Biochemist: The target is eukaryotic small nuclear ribonucleoprotein E: MSSHKATGKKSMLPPINLIFKYLQQQSPVTIWLYEQTQSRIQGKIRGFDEFMNIVIDDAVEISTKDGSKEELGRILLKGDNITLISSLDV

The starting nanobody, numbered sequentially along its chain, is: QVQLVQSGGGLVQAGGSLRLSCAASVRISDIEFIGWYRQAPGKQRELVADISSTGLTIYADSGKGRFTISRDNAKNTVYLQMNRLKPEDTAVYYCHAQLDNSRRGRAWGQGTQVTVSS

Predicted complex (target, then binder):
Amino acid sequence: MSSHKATGKKSMLPPINLIFKYLQQQSPVTIWLYEQTQSRIQGKIRGFDEFMNIVIDDAVEISTKDGSKEELGRILLKGDNITLISSLDV
Amino acid sequence: QVQLVQSGGGLVQAGGSLRLSCAASVRISDIEFIGWYRQAPGKQRELVADISSTGLTIYADSGKGRFTISRDNAKNTVYLQMNRLKPEDTAVYYCHAQLDNSRRGRAWGQGTQVTVSS
């Protein structure tokens, strides 16, 4: 379950059933992080909890400035650091 | 350097249970992922179960529903409870720790043999 704060932070966390769909389908996702606009994470959701802490497998960090990539493998993303999750088009 | 010391394992009849333990030289809460892999003879090492610093658990399909990963932060120890064991669970089981989201902070335990007789 995502938490929504009324303190002026912007969050576009998807509903938990959509995150579950991405996990079941092993859909590649792109994840944008709060206050980290210079990069994004791509990978596959392996698990998540009700606080939207999310385990990403095959994770790659991609610079938005030059497109450079760093392979990270398995990572943990904290829910309050996630601004947006989207899937790649089918 | 993180040191991981494993205990448990051994010989058990099919249908039996074993609990593996892995003690870490650092606080478990400071380890991004700690968990278990296994390697049967002639096969590649495969994930069995993992637990994140926030307590999120991940299980491979092969042991799902039979294996439970847990941790005791006070003892800096992670456990793998294996129930309803099958001969195909026979392997060397390795504790593995990943300290952060980079690939550089990884450590392996020494391995423990689990043998399930039919």
């Amino acid at each position: 379950m995502s938490s929504h704060k009324a303190t002026g932070k912007k969050s576009m966390l998807p509903p938990i059933n959509l995150i579950f769909k991405y996990l079941q389908q092993q859909s590649p996702v792109t994840i944008w992080l709060y206050e980290q606009t210079q990069s994004r994470i791509q990978g596959k959701i392996r698990g998540f909890d009700e606080f939207m802490n999310i385990v990403i497998d095959d994770a790659v960090e991609i610079s938005t400035k030059d497109g450079s990539k760093e392979e990270l493998g398995r990572i943990l993303l904290k829910g309050d650091n996630i601004t947006l999750i989207s899937s790649l088009d089918v | 350097q993180v040191q991981l010391v494993q205990s448990g394992g051994g010989l058990v009849q099919a249908g039996g249970s074993l609990r593996l333990s892995c003690a870490a030289s650092v606080r478990i809460s400071d380890i991004e992922f700690i968990g278990w892999y296994r390697q049967a003879p002639g096969k590649q090492r495969e994930l069995v179960a993992d637990i994140s610093s926030t307590g999120l658990t991940i299980y491979a399909d092969s042991g799902k529903g039979r294996f439970t990963i847990s941790r005791d932060n006070a003892k800096n120890t992670v456990y793998l409870q294996m129930n309803r064991l099958k001969p195909e669970d026979t392997a060397v089981y390795y504790c593995h720790a990943q300290l952060d989201n980079s690939r550089r902070g990884r450590a392996w335990g020494q391995g423990t043999q689990v043998t399930v007789s039919s």

Structural biologist: The structures and binding effects are all model predictions, so experiments might show something different.

Biochemist: We begin with Q98Y in the binder's CDR3, where Gln98 hydrogen-bonds to the backbone of the target's Arg74. What does tyrosine do there?

Structural biologist: Predicted affinity is much lower, so the starting design remains the parent sequence. No reliable binding arrangement emerges. A rigid ring probably cannot reproduce the bond made by glutamine's flexible amide.

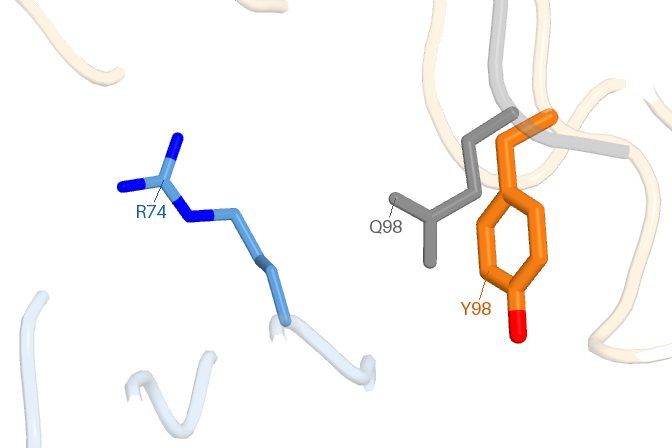
Q98Y beside target Arg74, with the old side chain gray, the new one orange and target residues blue. Throughout, dashed lines are the polar contacts of just the one model drawn; the text counts only contacts that most of the models share.

Biochemist: What about S52A in CDR2? Ser52 rests against the target's Leu76.

Structural biologist: The calculation favors it, and it joins the parent sequence. Ala52 only grazes Leu76, while binder Thr54 gains contact with target Asn53. Shedding a hydroxyl beside a nonpolar leucine may be what helps.

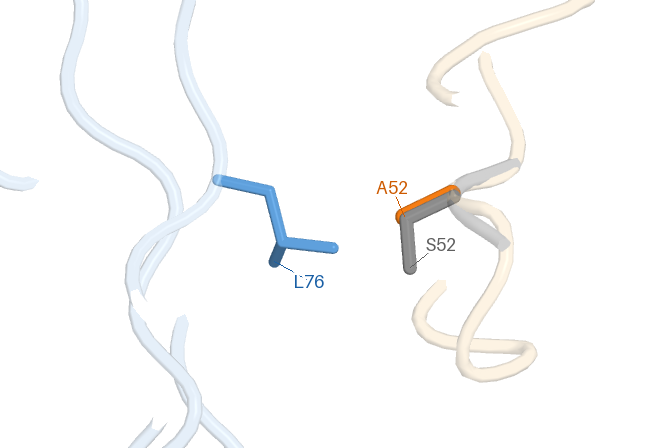
S52A beside target Leu76.

Biochemist: Also in CDR2, Leu56 now lies against the target's Gly47 and Phe48. How does L56Y fare?

Structural biologist: It is disfavored by the calculation, so leucine stays. Tyr56 contacts target Arg46, Gly47 and Val55 and hydrogen-bonds to the Arg46 backbone. However, binder Tyr59 loses its own backbone bond to Arg46, and binder Ile58 leaves Val55. The ring seems to gain its contacts at its neighbors' expense.

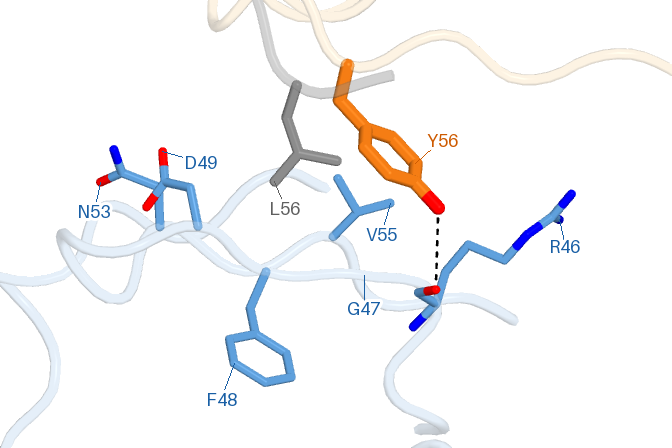
L56Y with target Arg46 through Asp49, Asn53 and Val55.

Biochemist: This step pairs L56I, at that same leucine, with F33M in CDR1, where Phe33 covers the target's Val55, Arg74, Ile75 and Leu76. What happens?

Structural biologist: Predicted affinity is essentially unchanged, and neither edit is kept. Ile56 extends to target Asp49, Asn53 and Val55, and binder Tyr37 gains a hydrogen bond to Arg74. Meanwhile Met33 misses Ile75, and binder Glu32 leaves Leu76. Gains and losses may cancel.

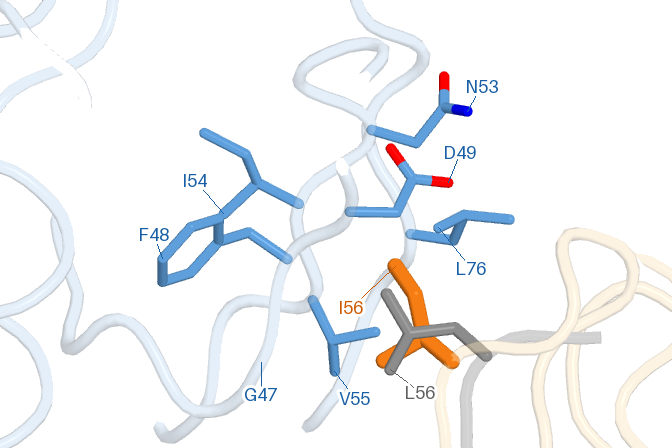
L56I with target Gly47 through Asp49, Asn53 through Val55, and Leu76.

Biochemist: In CDR3, Arg106 hydrogen-bonds to the backbone of target Leu72. And with R106V?

Structural biologist: Predicted affinity is lower, so arginine stays. Valine makes no lasting contact with the target, presumably because its short side chain has neither the reach nor a hydrogen-bond donor.

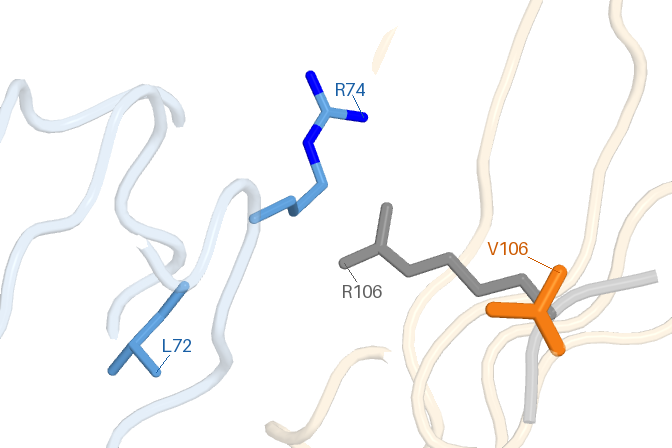
R106V near target Leu72 and Arg74.

Biochemist: Now I34M comes with L56I. Ile34 in CDR1 has no persistent target contact, and Leu56 meets target Gly47 and Phe48. How does the pair do?

Structural biologist: This pair is favored, and both edits enter the parent sequence. Ile56 again adds Asp49, Asn53 and Val55. Binder Thr54 reaches target Leu76, and binder Arg103 bonds to the backbone of target Glu71. Met34 makes no steady contact either. Isoleucine's broader fit is a plausible reason, but neither edit appears alone, so the credit cannot be assigned.

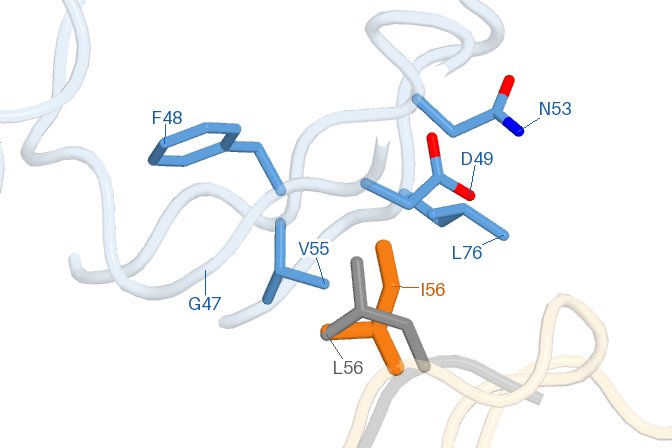
L56I with target Gly47 through Asp49, Asn53, Val55 and Leu76.

Biochemist: F33Y adds a hydroxyl to the ring lying over target Val55, Arg74, Ile75 and Leu76. What follows?

Structural biologist: The calculation strongly disfavors it, and Phe33 remains. The binder can no longer be placed with confidence. Since nonpolar methionine is tolerated here alongside L56I, I suspect the hydroxyl is crowded or buried without a partner.

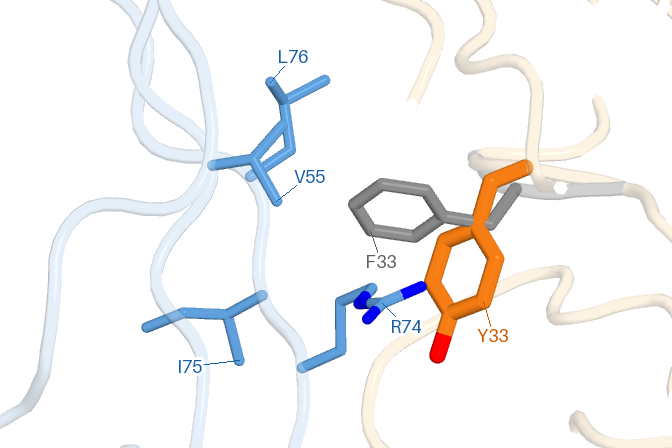
F33Y laid onto the parent's pose, with target Val55 and Arg74 through Leu76.

Biochemist: Take I58W with R106G. Ile58 in CDR2 touches target Arg46, Val55 and Arg74, and Arg106 bonds to the Leu72 backbone. What is the prediction?

Structural biologist: Much lower affinity is predicted, and both are dropped. Trp58 retains only Arg46, Gly106 has no stable contact, and binder Arg103 loses its bond to Glu71. Tryptophan may be too bulky, but losing Arg106 is already costly with valine, so either edit could contribute.

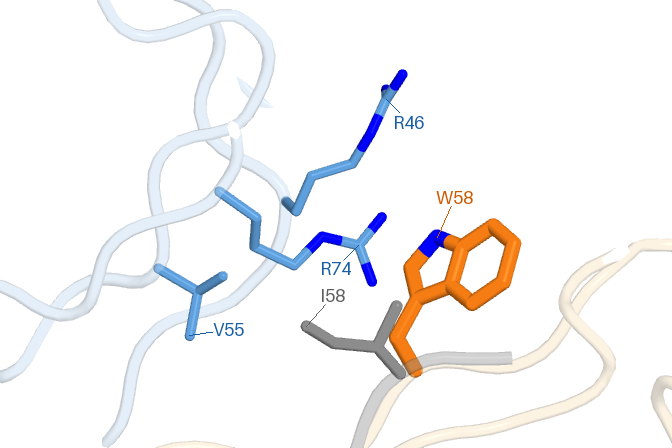
I58W with target Arg46, Val55 and Arg74.

Biochemist: Q98V and R103K both alter CDR3. Gln98 bonds to the target backbone at Arg74, and Arg103 at Glu71. How do they fare together?

Structural biologist: They are disfavored, leaving the parent sequence as it is. Neither new residue holds on to the target. Binder Asn101 also loses its bond to the Leu76 backbone, although binder Glu32 gains one. The loop probably relies on these backbone bonds, but the two edits' effects cannot be separated.

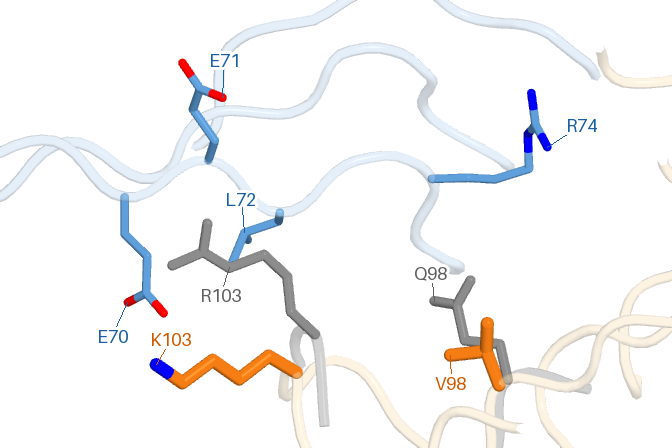
R103K and Q98V with target Glu70, Glu71, Leu72 and Arg74.

Biochemist: Asp50 in CDR2 forms a salt bridge with target Arg74. What does D50T do?

Structural biologist: Predicted affinity is far lower, so aspartate is retained. There is no trustworthy model of the complex. Neutral threonine cannot balance arginine's charge, which suggests that the salt bridge anchors the binder.

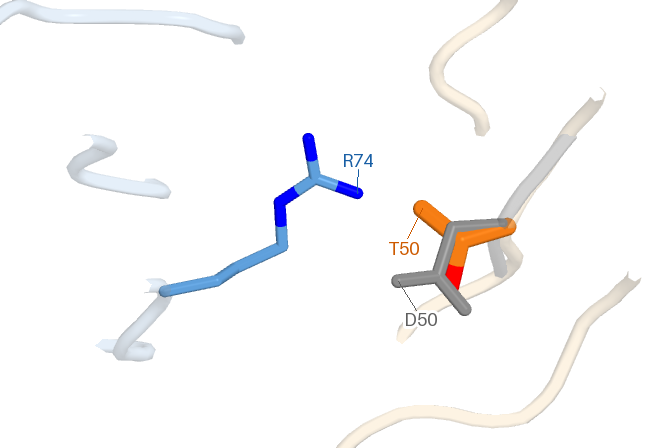
D50T laid onto the parent's pose, beside target Arg74.

Biochemist: Next is A52S with R106Q. Ala52 now sits against target Leu76, and Arg106 bonds to the Leu72 backbone. What comes of that?

Structural biologist: The calculation disfavors the pair, and neither carries forward. Ser52 still touches Leu76, but binder Thr54 loses target Asn53 and Leu76, and Gln106 makes no sustained contact. Both edits may cost something, given the earlier single edits at these positions.

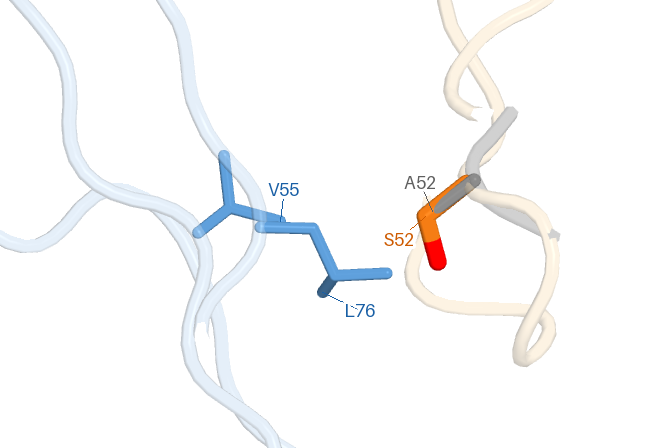
A52S with target Val55 and Leu76.

Biochemist: Binder Ile56 spans target Gly47, Phe48, Asp49, Asn53 and Val55. What about I56Y?

Structural biologist: Predicted affinity is sharply lower, and isoleucine stays. Tyrosine again bonds to the Arg46 backbone and keeps Gly47 and Val55, but misses the rest. Binder Ala52, Thr54 and Ile58 lose target Leu76, Lys78 and Val55, respectively. The ring appears to unseat much of CDR2.

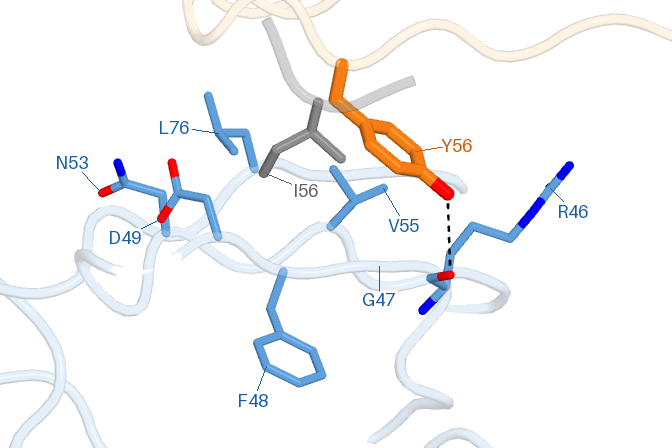
I56Y with target Arg46 through Asp49, Asn53, Val55 and Leu76.

Biochemist: And I58P, replacing the isoleucine that meets target Arg46, Val55 and Arg74?

Structural biologist: That is heavily disfavored and is discarded. No dependable bound structure results. Proline offers less side chain and constrains the backbone, which could also disturb neighboring Tyr59's bond to the target.

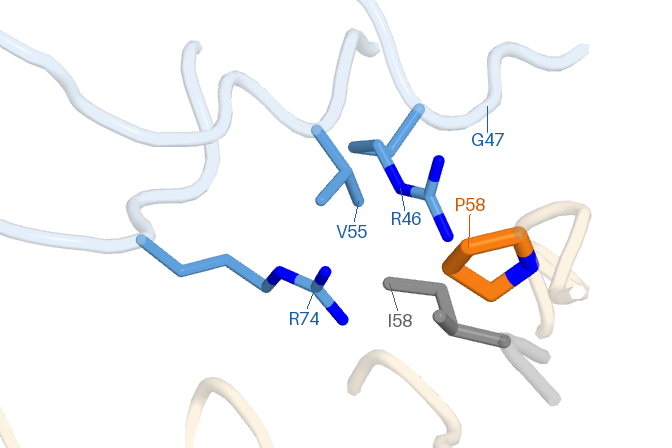
I58P with target Arg46, Gly47, Val55 and Arg74.

Biochemist: I56F puts a ring without a hydroxyl where Ile56 meets target Gly47 through Asp49, Asn53 and Val55. How does it compare?

Structural biologist: Its predicted affinity is far below that of the parent sequence, which stands. Phe56 shifts toward Arg46 as tyrosine does, and the same neighboring CDR2 contacts disappear. That points to the ring's bulk and shape as the problem, more than the hydroxyl.

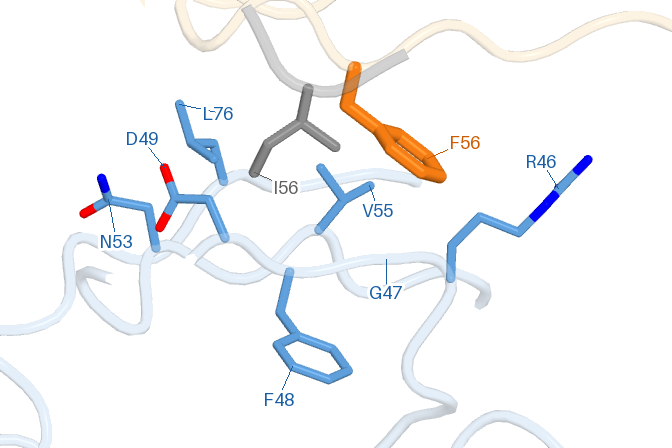
I56F with target Arg46 through Asp49, Asn53, Val55 and Leu76.

Biochemist: In CDR1, Glu32 leans on target Leu76. What does E32F give?

Structural biologist: Predicted affinity is higher, and Phe32 becomes part of the parent sequence. It touches the same leucine, while binder Arg103 loses its bond to Glu71. The contacts alone don't explain the gain, but a nonpolar ring likely suits leucine better than a carboxylate does.

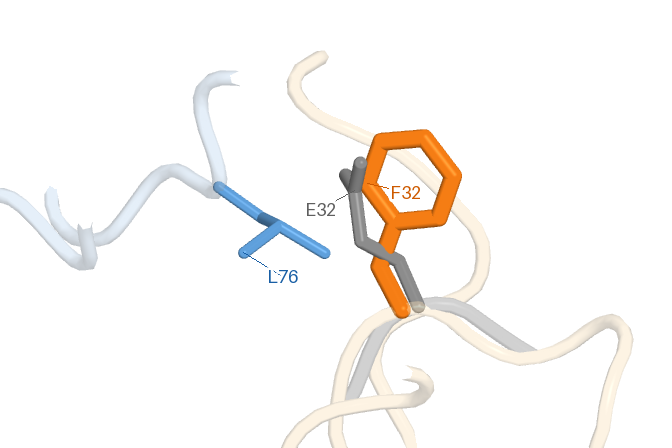
E32F beside target Leu76.

Biochemist: This step combines F32I with S53R in CDR2. Phe32 contacts target Leu76, which binder Ser53 just brushes. What happens?

Structural biologist: The calculation disfavors them by a wide margin, and both are rejected. The binder's placement becomes uncertain. Isoleucine may cover Leu76 less well, or arginine may be crowded or repelled near target Lys78. Neither explanation is isolated.

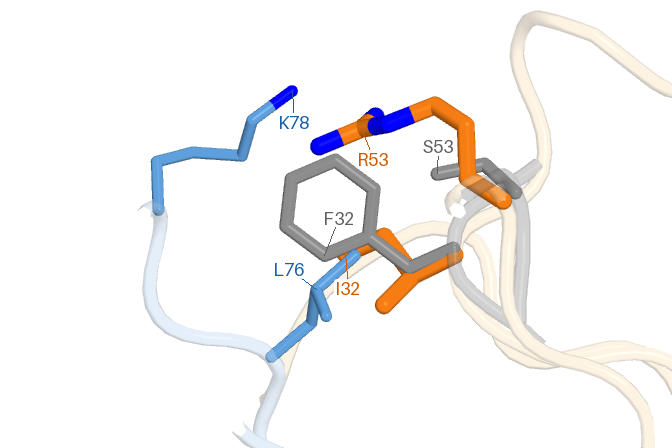
F32I and S53R laid onto the parent's pose, with target Leu76 and Lys78.

Biochemist: D50K reverses the charge of the aspartate paired with target Arg74. What is the result?

Structural biologist: Predicted affinity is drastically lower, so Asp50 stays. As with threonine, no convincing complex emerges. Both edits remove the salt bridge, and lysine probably adds repulsion.

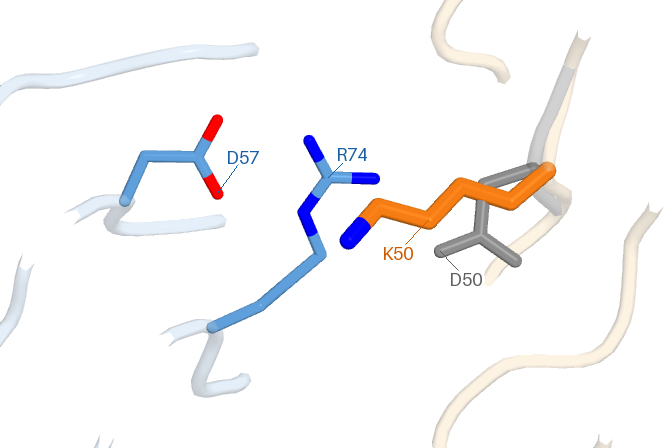
D50K laid onto the parent's pose, with target Asp57 and Arg74.

Biochemist: Which design is best overall?

Structural biologist: The one carrying E32F, I34M, S52A and L56I. Its predicted affinity is much higher than the starting design's, and its interface is modelled with confidence. Its sequence is: QVQLVQSGGGLVQAGGSLRLSCAASVRISDIFFMGWYRQAPGKQRELVADIASTGITIYADSGKGRFTISRDNAKNTVYLQMNRLKPEDTAVYYCHAQLDNSRRGRAWGQGTQVTVSS

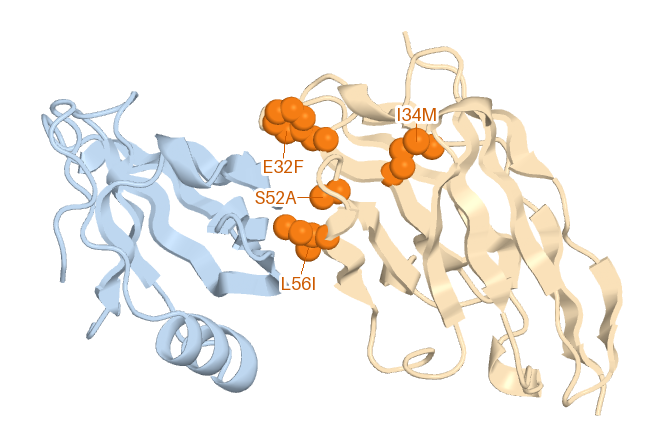
The final complex, with the target pale blue, the binder pale orange and side chains that differ from the start as orange spheres.

Biochemist: So what does this target want from a binder?

Structural biologist: The predictions favor nonpolar cover for the target's Val55, Ile75 and Leu76, with a negative charge facing its Arg74. On the binder, that means phenylalanine at 32 and 33, a small alanine at 52 and aspartate at 50. Isoleucine suits 56 and 58, along the target strand from Arg46 to Asp49, with Tyr59 making a backbone bond to Arg46.

In CDR3, they favor polar side chains that reach the target's backbone, with Gln98 bonding at Arg74 and Asn101 at Leu76. Arg103 lies against Leu72. Arg106 also seems worth keeping, since every variant replacing it is disfavored, although its bond to Leu72 is not among the final design's contacts.

They argue against aromatic rings at 56, tyrosine at 33 or 98, proline at 58 and losing the negative charge at 50.